The target was a UPF0033 domain-containing protein from an unclassified Asticcacaulis.

Target sequence: MKPILSTTDLTPPGEFTVVDARGHRCPVPTLILRRHMEAAQAGQGVILYANDPMAQIDVPHFCNQNNFVLVSSEAKDEMWIFTVARAMG

Starting antibody Fv, numbered sequentially along each chain: VH: QVQLVQSGAEVKKPGSSVKVSCKASGYTFTDYVINWVRQAPGQGLEWMGEILPLYDTTYYNEKFKAKATITADKSTSTAYMELSSLRSEDTAVYYCARPLDYYITGMAYWGQGTTVTVSS VL: DIQMTQSPSSLSASVGDRVTITCRASQDIDDFLNWYQQKPGKAPKLLIYYASSLQSGVPSRFSGSGSGTDFTFTISSLQPEDIATYFCQQSYSLSQTFGGGTKVEIK

All the structures and changes in binding described here came from computation, and none was measured.

In the first round, VH E50L/Y103R with VL Y50T came out far behind the starting design in the prediction. Originally, VH Glu50 formed a salt bridge with target Arg25, and VL Tyr50 rested on target Pro27. VH Tyr103, in CDR-H3, lay against target Pro27, Asp58 and Phe62 and hydrogen-bonded to the target's His61 and Gln65. The variant could not be placed reliably, so its new contacts were unknown. Replacing a charge partner with leucine while removing two aromatic rings plausibly took away too much, but the loss could not be divided among the three. The starting design remained the baseline.

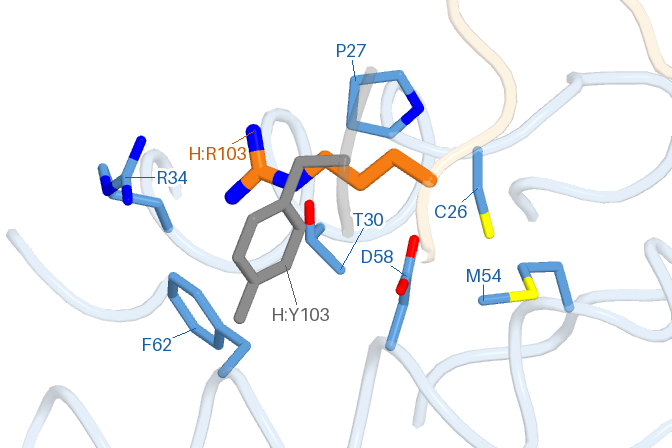
VH Y103R, laid onto the earlier pose near target Pro27, Arg34 and Asp58, with the old side chain gray, the new one orange and the target's residues blue. Dashes in these pictures mark polar contacts in a single prediction; the description keeps to bonds found in a majority of the models.

Round two combined VH Y103E with VL Y92F/Q96D, and predicted affinity was higher. VL Gln96 in CDR-L3 had only leaned on target Arg25, whereas Asp96 added a salt bridge, giving that arginine a second acidic partner. VH Glu103 gave up the tyrosine's bonds to target His61 and Gln65, stayed against the target's Pro27 and Asp58, and hydrogen-bonded to target Thr30. VL Phe92 kept the contacts with target His24, Arg25 and Val28 and added a backbone hydrogen bond to that histidine. The new salt bridge was an attractive explanation, though it was never tested alone. All three mutations went into the baseline.

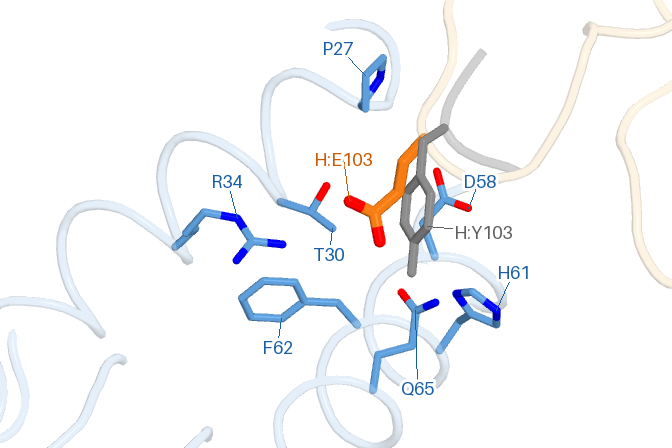
VH Y103E, shown with target Pro27, Thr30, Arg34, Asp58 and His61.

Next came VL S93W, which came out ahead in the prediction and was kept. The serine had only grazed the target loop from Gly23 to Arg25, while the tryptophan settled against target His24. A broad indole can cover a histidine ring in a way serine cannot, so the gain probably came from extra buried surface.

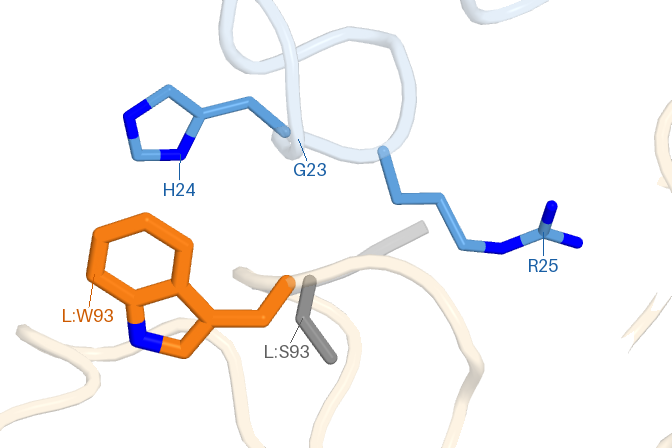
VL S93W beside target Gly23, His24 and Arg25.

With VH E50R in round four, predicted affinity was much lower, and the baseline stood. VH Glu50, in CDR-H2, had paired with target Arg25 while sitting near the like-charged target Asp52. An arginine might have suited that aspartate, but it also put a positive charge where the target's arginine needed to go. No dependable pose emerged, and the likeliest reading was that the salt bridge mattered much more than the nearby repulsion.

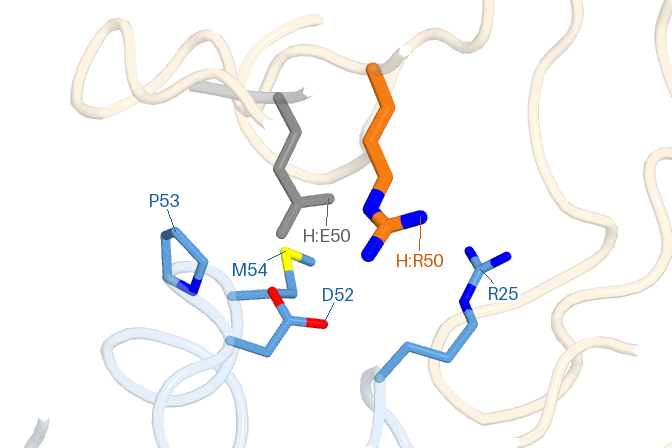
VH E50R among target Arg25, Asp52, Pro53 and Met54.

Round five, VH I104W with VL F32Y/W93H, finished behind in the prediction and was dropped. VH Ile104 had just brushed target Pro27, and tryptophan there found no lasting contact. VL Tyr32 kept the phenylalanine's contacts with target Val28 and Leu31 and also reached target Pro27. VL His93, however, merely skimmed the loop where tryptophan had covered target His24. Losing that cover fitted the result of round three, although the other two mutations may have contributed.

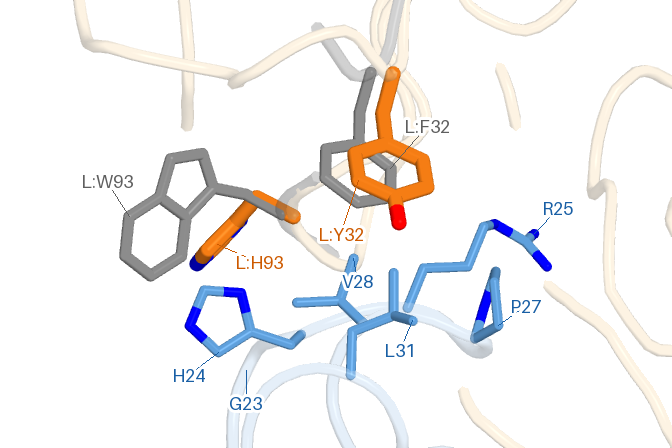
VL F32Y/W93H, with target His24, Pro27, Val28 and Leu31 among the residues drawn.

Predicted affinity was far lower for VH Y102S/E103R with VL L94Y in round six, so nothing was carried forward. In the baseline, VH Tyr102 lay on target Met54, Ile57 and His61, and VH Glu103 was now modelled in a salt bridge with target Arg34. VL Leu94 fitted against the target's Gly23 to Arg25 loop and Asp52. The variant had no trustworthy pose, leaving only inference: serine removed a large packing surface, arginine faced another positive charge, and tyrosine may have crowded the leucine's site.

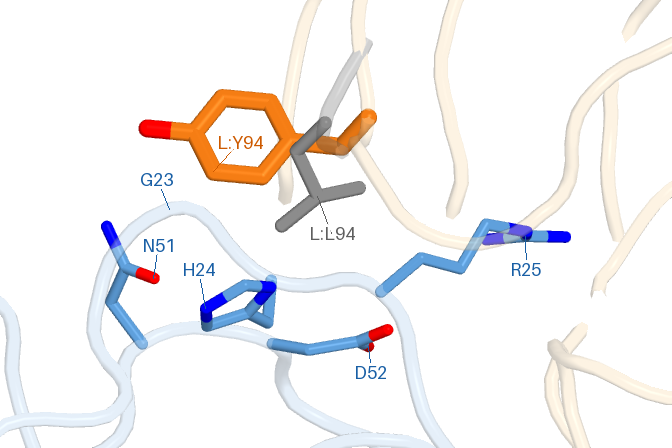
VL L94Y, superimposed on the earlier pose near target Gly23, Arg25, Asn51 and Asp52.

The seventh round tried VH L52I/Y55S with VL S91G, which also fell well behind in the prediction and was discarded. VH Ile52 kept the leucine's contacts with target Pro53 and Ile57 but lost target Gln56. VH Ser55 hydrogen-bonded to that glutamine in place of the tyrosine's packing. VL residue 91 made only glancing contact as either serine or glycine. Elsewhere, target Arg25 lost its salt bridge to VL Asp96 and a hydrogen bond to VH Asn35. Disturbing the arginine's surroundings may have been the main cost, though which mutation did so was unclear.

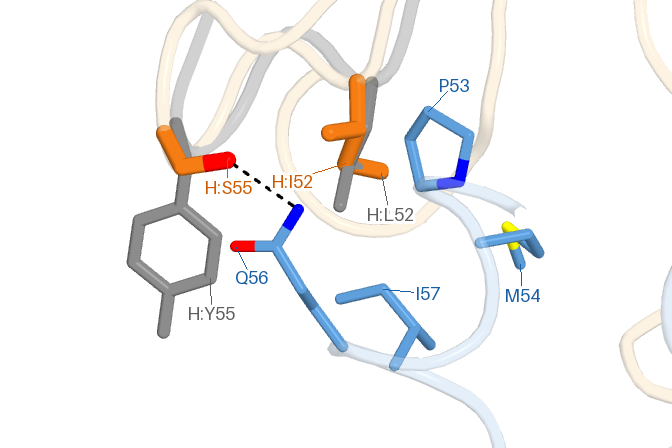
VH L52I/Y55S next to target Pro53, Met54, Gln56 and Ile57.

For VH Y32H/L54H with VL F92L in round eight, predicted affinity was lower, and the baseline was unchanged. VH residue 32 remained on the fringe of target Met54, VH His54 sat more closely on target Ile57 than leucine had, and VL Leu92 reproduced the phenylalanine's contacts. The losses appeared at unmutated positions: VH Leu52 left target Gln56, VH Thr57 left target Trp80, and VH Tyr102 left target Ile57. Other contacts formed, however, so no clear cause stood out.

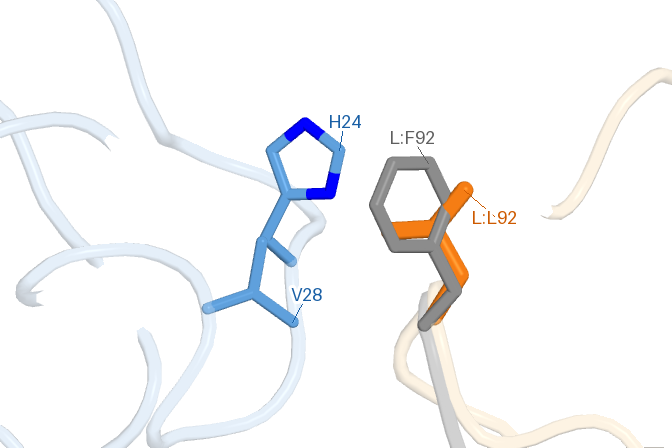
VL F92L alongside target His24 and Val28.

Round nine was VH G106A in CDR-H3. It came out ahead in the prediction and joined the baseline. Neither glycine nor alanine held any steady contact with the target, but the neighbouring VH Thr105 now lay against target Cys26 and hydrogen-bonded to its backbone. The backbone of VL Leu94 also gained a bond to target Arg25, while VH Asn35 lost one. Alanine allows fewer backbone conformations than glycine, so it may have steadied the loop in a useful shape.

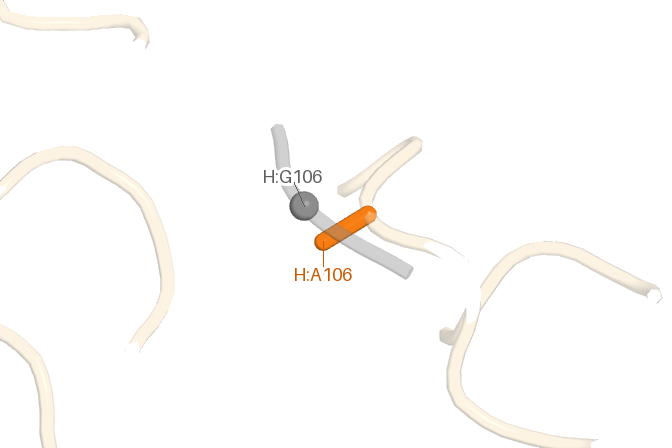
VH G106A, with no target residue near enough to be drawn.

VH Y55F, in round ten, left predicted affinity about the same, and tyrosine was retained. Both rings rested on target Gln56, suggesting that the hydroxyl added little.

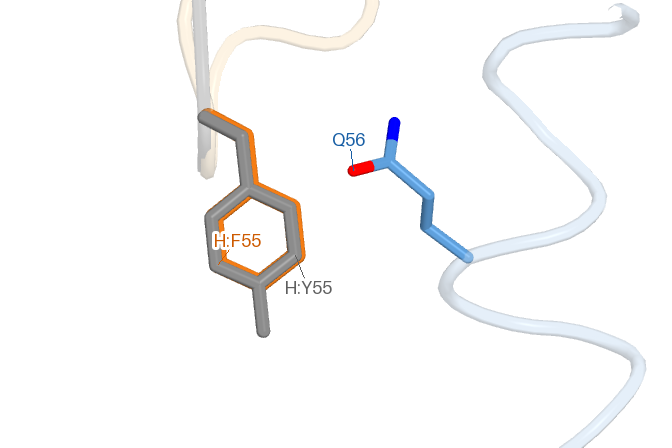
VH Y55F beside target Gln56.

Round eleven, the reversion VL F92Y, came out level in the prediction, so phenylalanine stayed. Either ring lay on target His24 and Val28, and the hydrogen bonds to target His24 and Arg25 used the antibody's backbone, which both residues share. This suggested that the gain in round two owed more to the other two mutations.

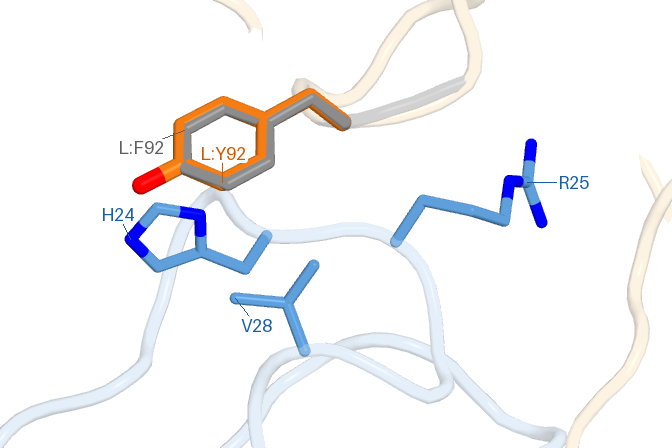
VL F92Y with target His24, Arg25 and Val28.

In round twelve, VL F32W in CDR-L1 gave lower predicted affinity and was set aside. Tryptophan touched the same target residues as phenylalanine: Pro27, Val28 and Leu31. However, VH Trp47 and the VL Leu94 backbone lost interactions with target Arg25, and VH Glu50 slipped off target Pro53, although VH Asn35 regained its bond to the arginine. The larger ring may have nudged the surrounding interface out of its best fit.

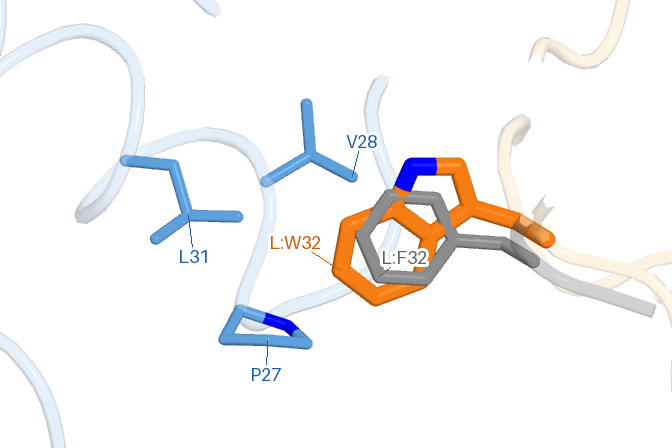
VL F32W against target Pro27, Val28 and Leu31.

The prediction put round thirteen, VH D31W/Y55N with VL Y50W, far behind the baseline, which was kept. VH Asp31 and VL Tyr50 had been marginal contacts, and neither tryptophan gained a real foothold. VH Asn55 lost the tyrosine's contact with target Gln56. The whole pose moved, taking VH Val33 off target Met54 and bringing VH Tyr59 to target Arg25 and Asp52. Extra bulk at the rim could have caused the shift, but no mutation was isolated.

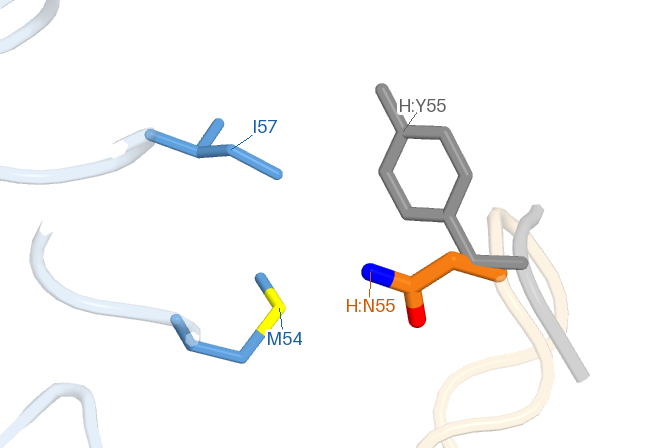
VH Y55N near target Met54 and Ile57, with the old binder laid onto the new pose.

VH Y55Q made no real difference to predicted affinity in round fourteen and was not adopted. Glutamine lay against target Gln56 as tyrosine had, and VH Tyr102 picked up a hydrogen bond to target Gln65. Apparently an aromatic ring was unnecessary here, and a side chain with enough reach could serve.

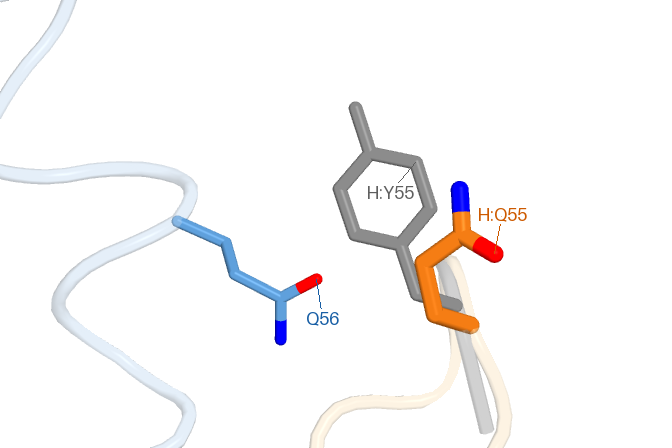
VH Y55Q next to target Gln56.

In round fifteen, VH T105M finished about even in the prediction, so threonine remained. Methionine kept the contacts with target Arg25 and Cys26 and extended to target Met54, but it could not make the hydrogen bond to the target's Cys26 backbone. The added packing and the lost bond may have cancelled out.

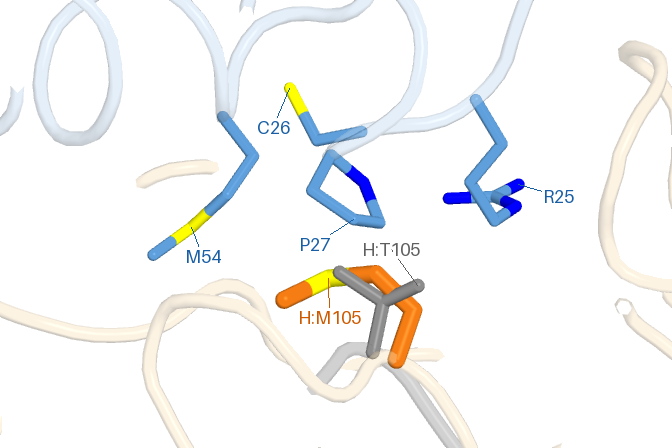
VH T105M among target Arg25, Cys26, Pro27 and Met54.

The best design overall was the baseline from round nine, carrying VH Y103E/G106A and VL Y92F/S93W/Q96D. It came out far ahead of the start in the prediction, with a confidently modelled interface.

Final sequence: VH: QVQLVQSGAEVKKPGSSVKVSCKASGYTFTDYVINWVRQAPGQGLEWMGEILPLYDTTYYNEKFKAKATITADKSTSTAYMELSSLRSEDTAVYYCARPLDYEITAMAYWGQGTTVTVSS VL: DIQMTQSPSSLSASVGDRVTITCRASQDIDDFLNWYQQKPGKAPKLLIYYASSLQSGVPSRFSGSGSGTDFTFTISSLQPEDIATYFCQQSFWLSDTFGGGTKVEIK

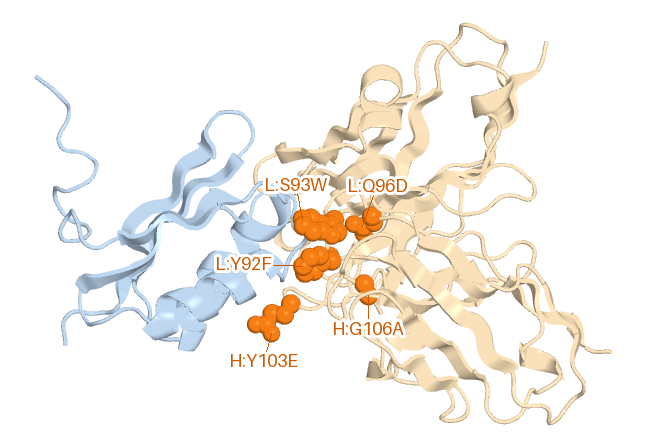
The final complex, with the target pale blue, the binder pale orange and the side chains that differ from the start as orange spheres.

Above all, the predictions favored a binder built around target Arg25, with acidic partners at VH 50 and VL 96 and backbone hydrogen bonds from VL 92 and 94 to the surrounding target loop. They also favored tryptophan at VL 93 over target His24, phenylalanine or tyrosine at VL 92, and phenylalanine at VL 32 on target Pro27, Val28 and Leu31. Across the target's Pro53 to His61 stretch, the best design kept nonpolar and aromatic packing from VH Val33, Leu52, Tyr59 and Tyr102. Alanine was preferred to glycine at VH 106, while VH 55 accepted tyrosine, phenylalanine or glutamine, and VH 105 threonine or methionine.

The clearest things to avoid in the predictions were arginine at VH 50 and tryptophan at VL 32. Arginine at VH 103, shorter side chains at VH 55 and tryptophans added at the rim also looked unfavorable, but they appeared only alongside other mutations, so the case against them was weaker.